# Fitting a nanobody to the strands of a DUF4625 protein

How does a binder grip a surface that is partly oily, partly charged and built mostly from β-strands? Exposed phenylalanines need cover, neighboring glutamates need polar partners or water, and backbone groups accept hydrogen bonds only from the right distance and angle. That was the problem posed by this site on a DUF4625 domain-containing protein from Bacteroidota.

Target sequence: MKKILIVLVLAFVAMSCSDDDAQMFFFELVPTASVENVPEKFILNQADTLVVRFARPSICHSFQGFEFEREGNTRKIAVVTRVLEGGDQCVDPDEEDRVVPFIFRPEATGTVVLRFFQGDDADGEQQFLDIEVPIEEE

Starting nanobody: QVQLQESGGGLVQAGGSLRLSCAASAAIFSNNNMGWYRQAPGKERAAAAAAFIDGNVFAADSVKGRFTISRDNAKNTVYLQMNSLKPEDTAVYYCAAFSMLNGQYIYWGQGTQVTVSS

Backbone model:
Amino acid sequence: MKKILIVLVLAFVAMSCSDDDAQMFFFELVPTASVENVPEKFILNQADTLVVRFARPSICHSFQGFEFEREGNTRKIAVVTRVLEGGDQCVDPDEEDRVVPFIFRPEATGTVVLRFFQGDDADGEQQFLDIEVPIEEE
Amino acid sequence: QVQLQESGGGLVQAGGSLRLSCAASAAIFSNNNMGWYRQAPGKERAAAAAAFIDGNVFAADSVKGRFTISRDNAKNTVYLQMNSLKPEDTAVYYCAAFSMLNGQYIYWGQGTQVTVSS
């Protein structure tokens, strides 16, 4: 089963833009290239900022935020971009990776596994960069 | 069982305000982006606003500056504050929960009618 869905039906603006006064766009997951500034431990109820790097697929992509899924002690995390439809104008950006903050504030002690989405393999299976970090009390 | 429950629709004069609410189960709310779609008479359902699970928000150009979406994680509820309402905002408003990571279909509420009179 394909686990990554490009949300074209969920492209909120595309459906709301029935006239010529709105630019069509959609949201797209973009693979995480790397994650930096990971602490040795998180502290319960204290925010930490990790550095997430990704390459824009085109100049029409802009960072929207993160999507994540919680299950037990895991967090799947994905970079979400907003993509303006521009056809031929959406060329490769020829740039260094974009750098964005990912802020994590744990709400329970234990160990968390942060799973950063890195695209699909040839079989359509999602790939992840897994980072395991303990969460301790102050 | 009902997984998304909308409330707060009704009849309002142009220029007025309404606040829509959508309560979700904890499982749906905690793992999904939440959004509001609307369907005007004779039109297709279109996205109006979204609150992403990371706290970022989006609003369509047609409602930007007038509608504000917010999430209350303690109540598993998403709100749509609609100000400066216009007759063209008349539609059935649907709460939705969606996730690109999960590859799942959209969860939909049953819809709530908003009618803006001239």
């Amino acid at each position: 089963m394909k686990k990554i869905l490009i949300v074209l039906v969920l492209a909120f603006v595309a459906m709301s833009c029935s006239d010529d006064d709105a630019q069509m766009f959609f949201f797209e997951l973009v693979p995480t290239a790397s994650v930096e500034n990971v602490p040795e431990k998180f502290i319960l109820n204290q925010a930490d900022t990790l550095v997430v790097r990704f390459a824009r697929p085109s100049i029409c992509h802009s960072f929207q935020g993160f999507e994540f899924e919680r299950e037990g002690n895991t967090r799947k995390i994905a970079v979400v971009t907003r993509v303006l439809e521009g056809g031929d104008q959406c060329v490769d950006p020829d740039e260094e990776d974009r750098v964005v903050p990912f802020i994590f504030r744990p709400e329970a002690t234990g160990t968390v596994v942060l799973r950063f989405f890195q695209g699909d393999d040839a079989d359509g299976e999602q790939q992840f960069l897994d980072i395991e970090v303990p969460i301790e009390e102050e | 069982q009902v997984q998304l429950q909308e409330s707060g629709g009704g009849l309002v004069q142009a220029g007025g305000s309404l606040r829509l609410s959508c309560a979700a189960s904890a499982a749906i709310f905690s793992n999904n982006n939440m959004g509001w779609y609307r369907q005007a008479p004779g039109k297709e359902r279109a996205a109006a606003a979204a609150a992403f699970i990371d706290g970022n928000v989006f609003a369509a150009d047609s409602v930007k500056g007038r509608f504000t979406i917010s999430r209350d994680n303690a109540k598993n509820t998403v709100y749509l504050q609609m100000n400066s309402l216009k007759p063209e905002d008349t539609a059935v408003y649907y709460c939705a929960a969606f996730s690109m990571l999960n590859g799942q279909y959209i969860y939909w509420g049953q819809g709530t009618q908003v009618t803006v009179s001239s």

Binding was never measured, and every structure and outcome here was computed. Residues are numbered sequentially along each chain, without an antibody numbering scheme.

All mutations were in the nanobody's binding loops, CDR1, CDR2 and CDR3. A script made each variant from the running best, and mutations were carried forward only when the variant took over that place.

## CDR3 and the target's N-terminal stretch

The first variant had glutamine in place of Phe98, a CDR3 residue that lay against the target's Phe12. Predicted affinity was far lower. The model could no longer place the binder reliably, perhaps because a polar amide was a poor substitute for a ring on a greasy surface.

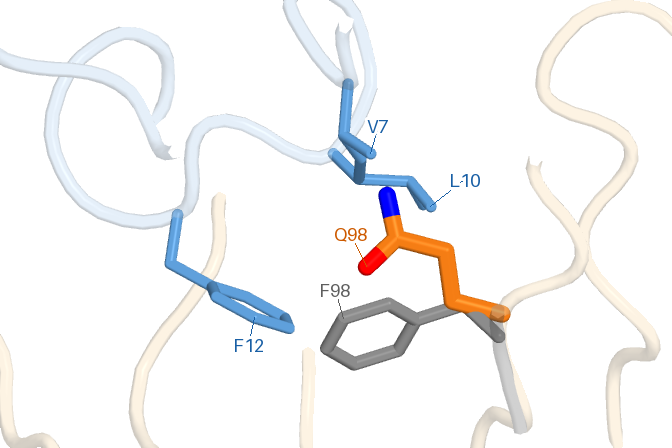
Glutamine (orange) in place of Phe98 (gray), overlaid on the earlier pose, with target residues Val7, Leu10 and Phe12 (blue). Dashes in these pictures mark polar contacts in a single prediction; the text follows the consensus of the predictions, so the two can differ.

Next came alanine in place of Gly103 and valine in place of Ile106, two CDR3 positions without a consistent target contact. Predicted affinity was essentially unchanged. The binder moved, with Ala103 grazing the target's Ile6 and Val106 meeting its Leu8, but these contacts apparently added little.

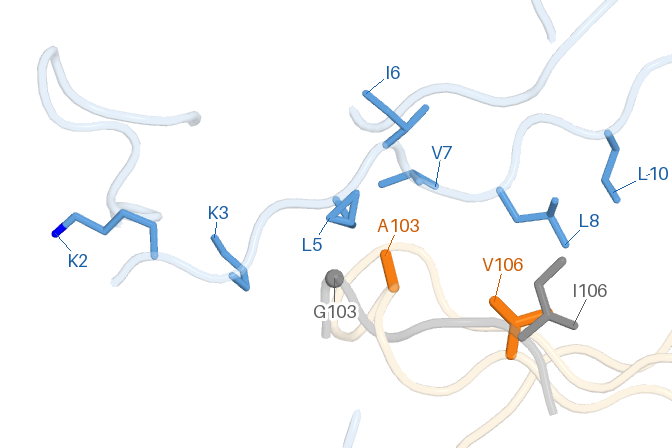
Alanine in place of Gly103 and valine in place of Ile106, with target residues including Ile6 and Leu8.

## CDR2 and the polar contacts at Gln64 and Glu67

In CDR2, Asn56 was hydrogen-bonded to the backbone of the target's Gln64. With leucine in place of Asn56, predicted affinity decreased. No dependable binding mode emerged. Leucine is close to asparagine in size, but its side chain cannot hydrogen-bond, which may explain the loss.

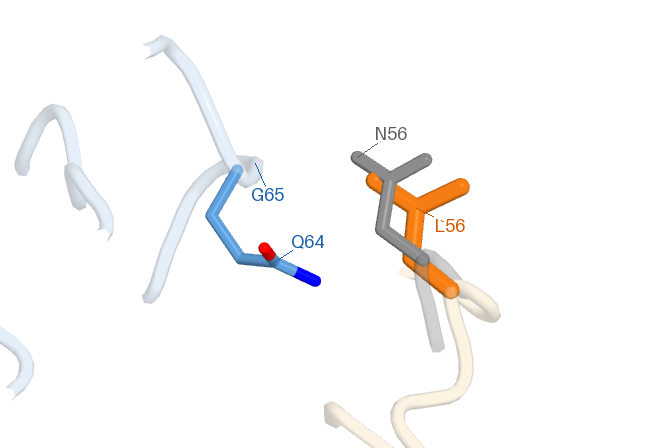
Leucine in place of Asn56, with target residues Gln64 and Gly65.

Another variant combined arginine in place of Asn33, in CDR1, with methionine in place of Phe58, in CDR2. The asparagine had bonded to the target's Glu67, and the phenylalanine had rested on its Phe25 and Phe27. The pair was predicted to destabilize the complex severely. The binder's position became uncertain, and either mutation could have been responsible.

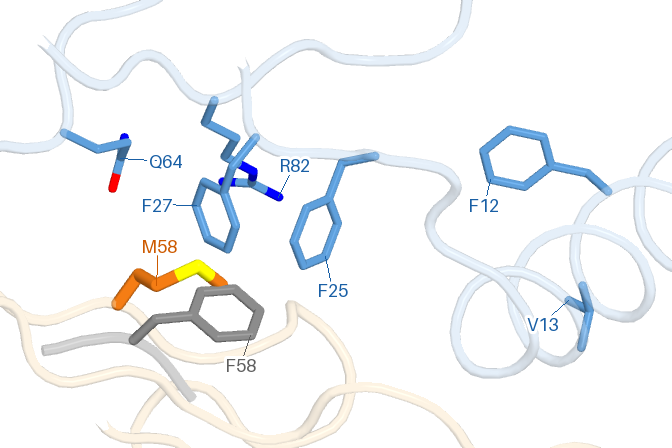
Methionine in place of Phe58, with target residues including Phe25, Phe27 and Arg82.

Glutamate in place of Asn56 was then paired with tyrosine in place of Ser99, altering the hydrogen-bond partners of the target's Gln64 backbone and Glu67, respectively. Predicted affinity decreased sharply, and the model found no convincing arrangement. A charged glutamate cannot donate a hydrogen bond and tyrosine needs much more room than serine, so both were plausible causes.

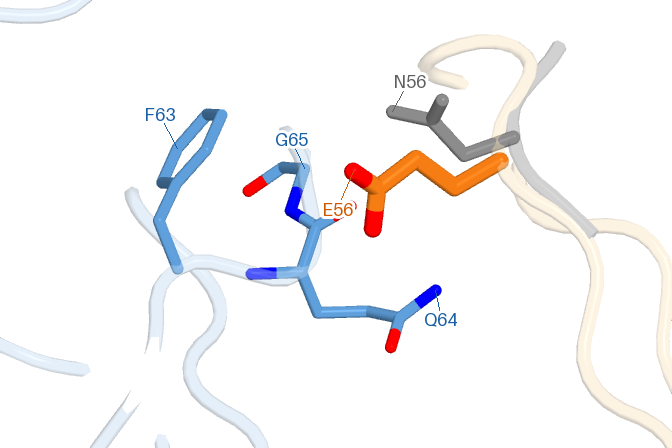
Glutamate in place of Asn56, overlaid on the earlier pose, with target residues Phe63, Gln64 and Gly65.

Arginine in place of Asn56 brought the opposite charge to the Gln64 backbone contact. Predicted affinity was much lower, again without a trustworthy pose. Arginine is rich in hydrogen-bond donors, so donating was evidently not enough; its length or charge probably did not suit the spot.

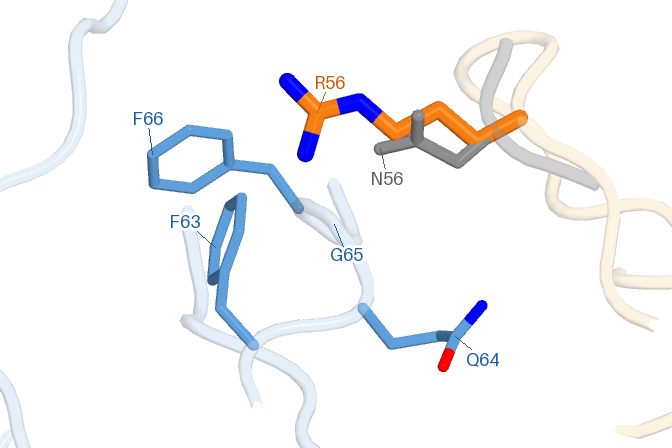
Arginine in place of Asn56, with target residues Phe63 through Phe66.

Serine in place of Asn56 offered the same backbone a small hydroxyl. This mutation was predicted to stabilize the complex, and the variant became the running best. Ser56 kept the bond to Gln64 as the binder repositioned. The binder's Phe98 now reached the target's Phe27, while its Asn31 lost a bond to the target's Arg70 backbone. A shorter polar side chain may have let CDR2 settle more comfortably against the strand.

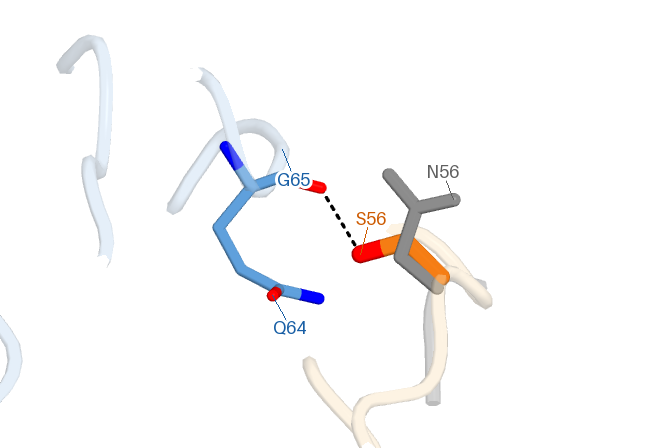
Serine in place of Asn56, with target residues Gln64 and Gly65.

## The hydrophobic face around Phe27

On that background came serine in place of Phe58 and leucine in place of Met100. Phe58 had touched the target's Phe25, Phe27 and Arg82. Met100, in CDR3, had covered its Phe27, Glu28, Leu29 and Val80, with a backbone hydrogen bond to Glu67. Predicted affinity increased, and both mutations were carried forward.

In the adjusted pose, Ser58 still touched Phe27 and bonded to Gln64 and Arg82. That arginine also gained a backbone hydrogen bond from the binder's Ala59 and a salt bridge with its Asp61. Leu100 kept the methionine's contacts except Glu28, while the binder's Asp54 drew away from the target's Phe68. Removing the ring may have opened Arg82 to polar partners, although neither mutation was tested alone.

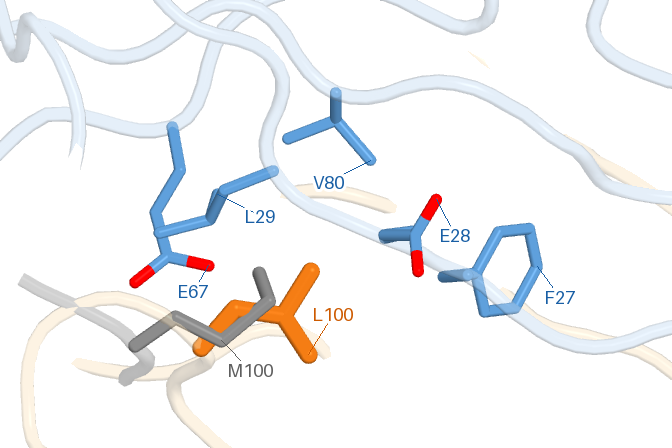
Leucine in place of Met100, with target residues including Phe27, Leu29, Glu67 and Val80.

The next variant had valine in place of Leu100 and histidine in place of Asn102. The leucine had lain across the target's Phe27, Leu29 and Val80, while the asparagine only brushed Glu67 and Glu69. Predicted affinity was lower. His102 bonded to Glu69, but Val100 no longer reached Val80. As the binder moved, its Ala60 left the target's Phe25 and its Leu101 left Leu29. The lost hydrophobic contact may have outweighed the added bond.

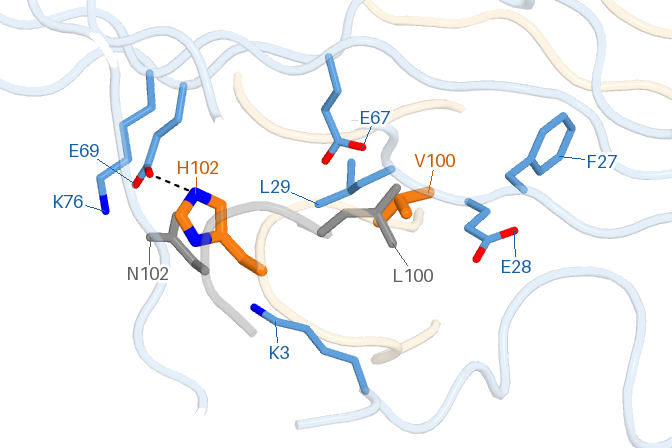
Valine in place of Leu100 and histidine in place of Asn102, with target residues including Phe27, Leu29 and Glu69.

Tyrosine in place of Ser56 was tried with leucine in place of Phe98. The serine had bonded to both backbone and side chain of the target's Gln64, and the phenylalanine had leaned on Phe27. Together they were predicted to destabilize the complex greatly. Neither new residue held a lasting contact, and the displaced binder also lost the links from its Asn33 to Glu67, Asp54 to Phe66 and Val57 to Gln64. Bulk at position 56 fit the earlier pattern, though the leucine may have contributed.

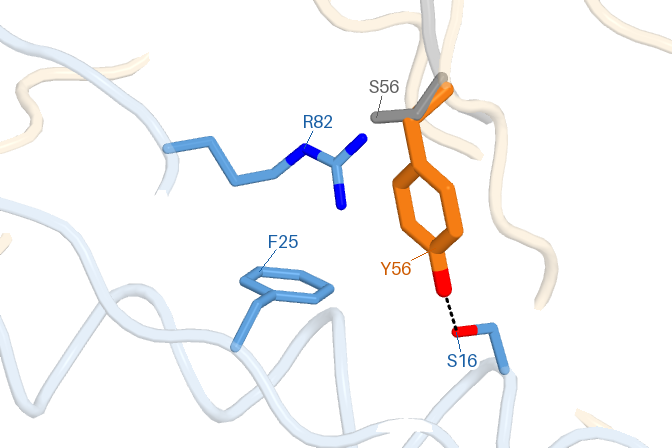
Tyrosine in place of Ser56, with the old binder overlaid on the new pose and target residues Ser16, Phe25 and Arg82.

In CDR2, Ala50 touched the target's Phe27, and Phe52 touched Phe27, Gln64 and Val80. With glutamine in place of Ala50 and tyrosine in place of Phe52, predicted affinity was far lower. The model could not settle on a docking position. Both mutations added size and polarity beside a hydrophobic patch, which likely had little room for either.

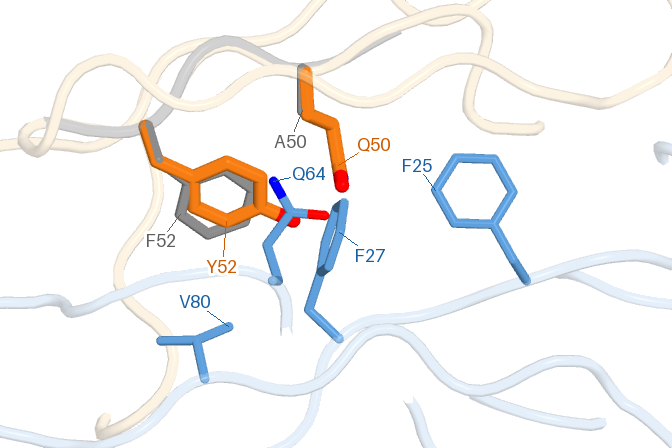
Glutamine in place of Ala50 and tyrosine in place of Phe52, overlaid on the earlier pose, with target residues Phe25, Phe27, Gln64 and Val80.

## The loops around Glu67

Phenylalanine in place of Leu101 changed a CDR3 residue that nestled among the target's Leu29, Glu67, Phe68, Lys76 and Ala78, its backbone bonded to Glu67 and Gln126. Predicted affinity stayed about level, so leucine was retained. The ring picked up Glu69, Ile77 and Phe128, but lost Phe68 and the backbone bond to Glu67. The gains and losses seem to have canceled.

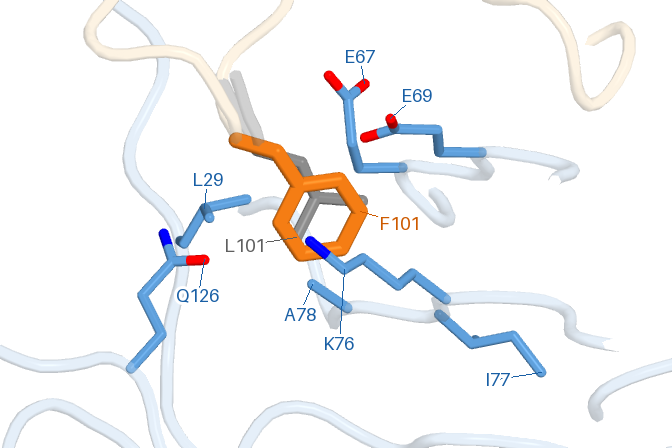
Phenylalanine in place of Leu101, with target residues including Leu29, Glu67, Lys76, Ala78 and Gln126.

Phenylalanine in place of Leu100, the residue covering the target's Phe27, Leu29 and Val80, came with leucine in place of Gln104, which had no regular contact. Predicted affinity decreased. Leu104 found no partner either. Phe100 gained a backbone bond to Gln126 but missed Val80, and in the altered pose the binder's Leu101 lost both Leu29 and its own bond to Gln126. Like the valine variant, this suggested that position 100 needed a particular shape as well as hydrophobicity, though both variants carried a second mutation.

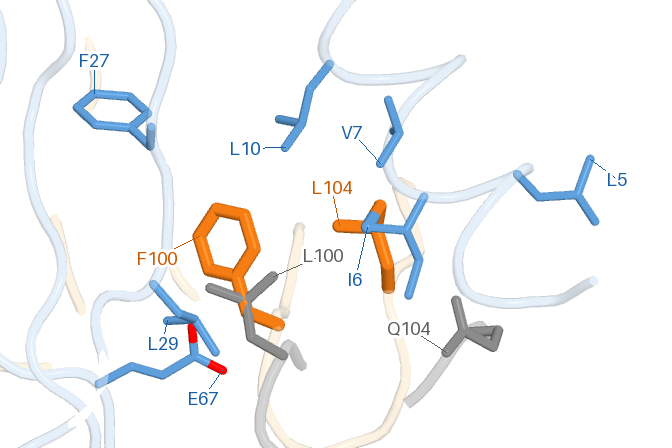
Phenylalanine in place of Leu100 and leucine in place of Gln104, with target residues including Phe27, Leu29 and Glu67.

Lysine in place of Asn33 put a positive charge where the amide had bonded to the target's Glu67. This was predicted to destabilize the complex strongly, and no reliable pose remained. Opposite charges attract, but a salt bridge also needs space and suitable geometry. Lysine, like the arginine tried earlier, may have been too long.

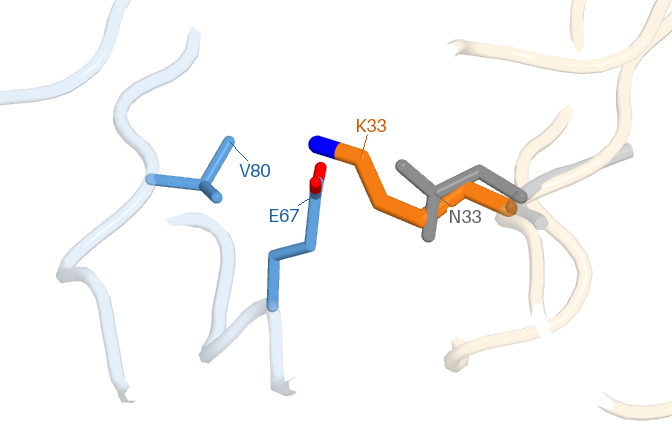
Lysine in place of Asn33, overlaid on the earlier pose, with target residues Glu67 and Val80.

## CDR2 between Phe27 and Phe66

Tryptophan in place of Phe52 was combined with phenylalanine in place of Asp54. Phe52 had met the target's Phe27, Gln64 and Val80, while Asp54 had lain along Gly65 and Phe66 and bonded to the Phe66 backbone. Predicted affinity decreased steeply. The binder docked differently, with Trp52 just skimming Glu69 and Phe54 lodged among target residues including Lys76, Ala78, Phe117 and Phe128. The bonds from the binder's Ser56 and Val57 to Gln64 were gone, and the new packing evidently could not make up for them.

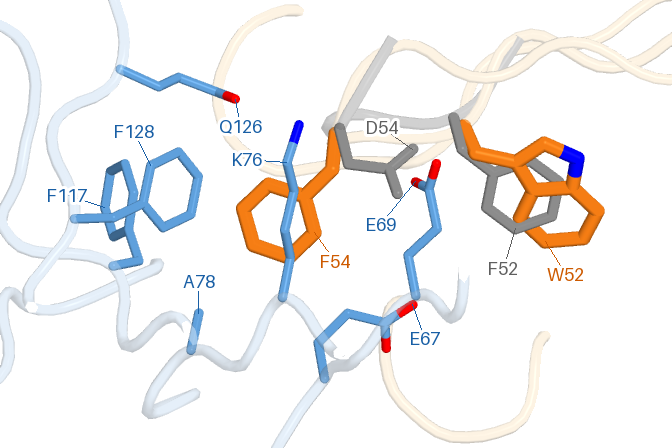
Tryptophan in place of Phe52 and phenylalanine in place of Asp54, with the old binder overlaid on the new pose and target residues including Glu69, Lys76 and Phe117.

Methionine in place of Phe52 put a flexible chain where the ring had met the target's Phe27, Gln64 and Val80. Predicted affinity was higher, and this variant became the running best. Met52 kept Phe27 and Gln64 but gave up Val80. Elsewhere, the binder's framework residue Ala46 reached the target's Met24, and its Ser58 reached Phe25. A slimmer side chain may have allowed a closer fit, consistent with the lower predicted affinity of the tyrosine and tryptophan variants.

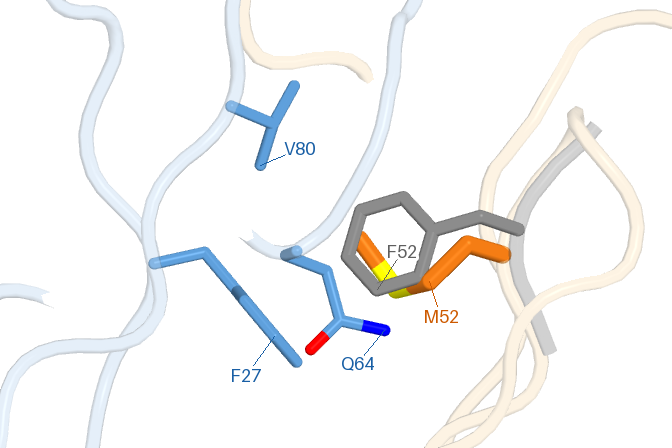
Methionine in place of Phe52, with target residues Phe27, Gln64 and Val80.

## The complex as a whole

That variant was the best overall, combining Met52, Ser56, Ser58 and Leu100. Its predicted affinity was far higher than the starting nanobody's, and its interface was modelled with confidence.

Final nanobody: QVQLQESGGGLVQAGGSLRLSCAASAAIFSNNNMGWYRQAPGKERAAAAAAMIDGSVSAADSVKGRFTISRDNAKNTVYLQMNSLKPEDTAVYYCAAFSLLNGQYIYWGQGTQVTVSS

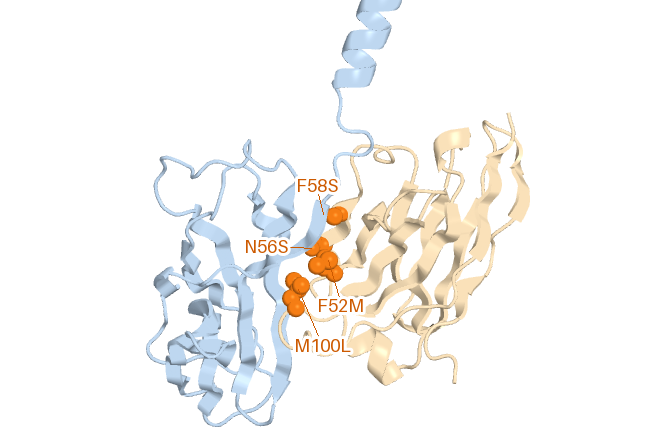
The final complex, with the target in pale blue, the binder in pale orange and the side chains that differ from the start as orange spheres.

## What this target wants from a binder

The predictions favored snug hydrophobic cover for the target's Phe25, Phe27, Leu29 and Val80. On the binder, that meant small Ala50, flexible Met52, aromatic Phe98 and Leu100, helped by framework alanines. Position 101 accepted leucine or phenylalanine about equally.

Along the target strand from Gln64 to Glu69, they favored short polar side chains: Ser56 at Gln64, Asp54 at the Phe66 backbone, and Asn33 and Ser99 at Glu67. Backbone bonds from the binder's Val57, Leu100 and Leu101 reinforced these, while its Ser58 and Ala59 engaged the target's Arg82. The evidence was clearest at binder positions 33, 52, 56, 98 and 101, where mutations were tested singly.

The predictions argued against long charged residues at 33 or 56, leucine at 56 and glutamine at 98. Less certainly, since the mutations came in pairs, they argued against larger rings at 52, bulk at 50, 54 or 99, and valine or phenylalanine at 100. Overall, they favored side chains compact enough to preserve the hydrogen bonds along the strand while keeping the neighboring hydrophobic face covered.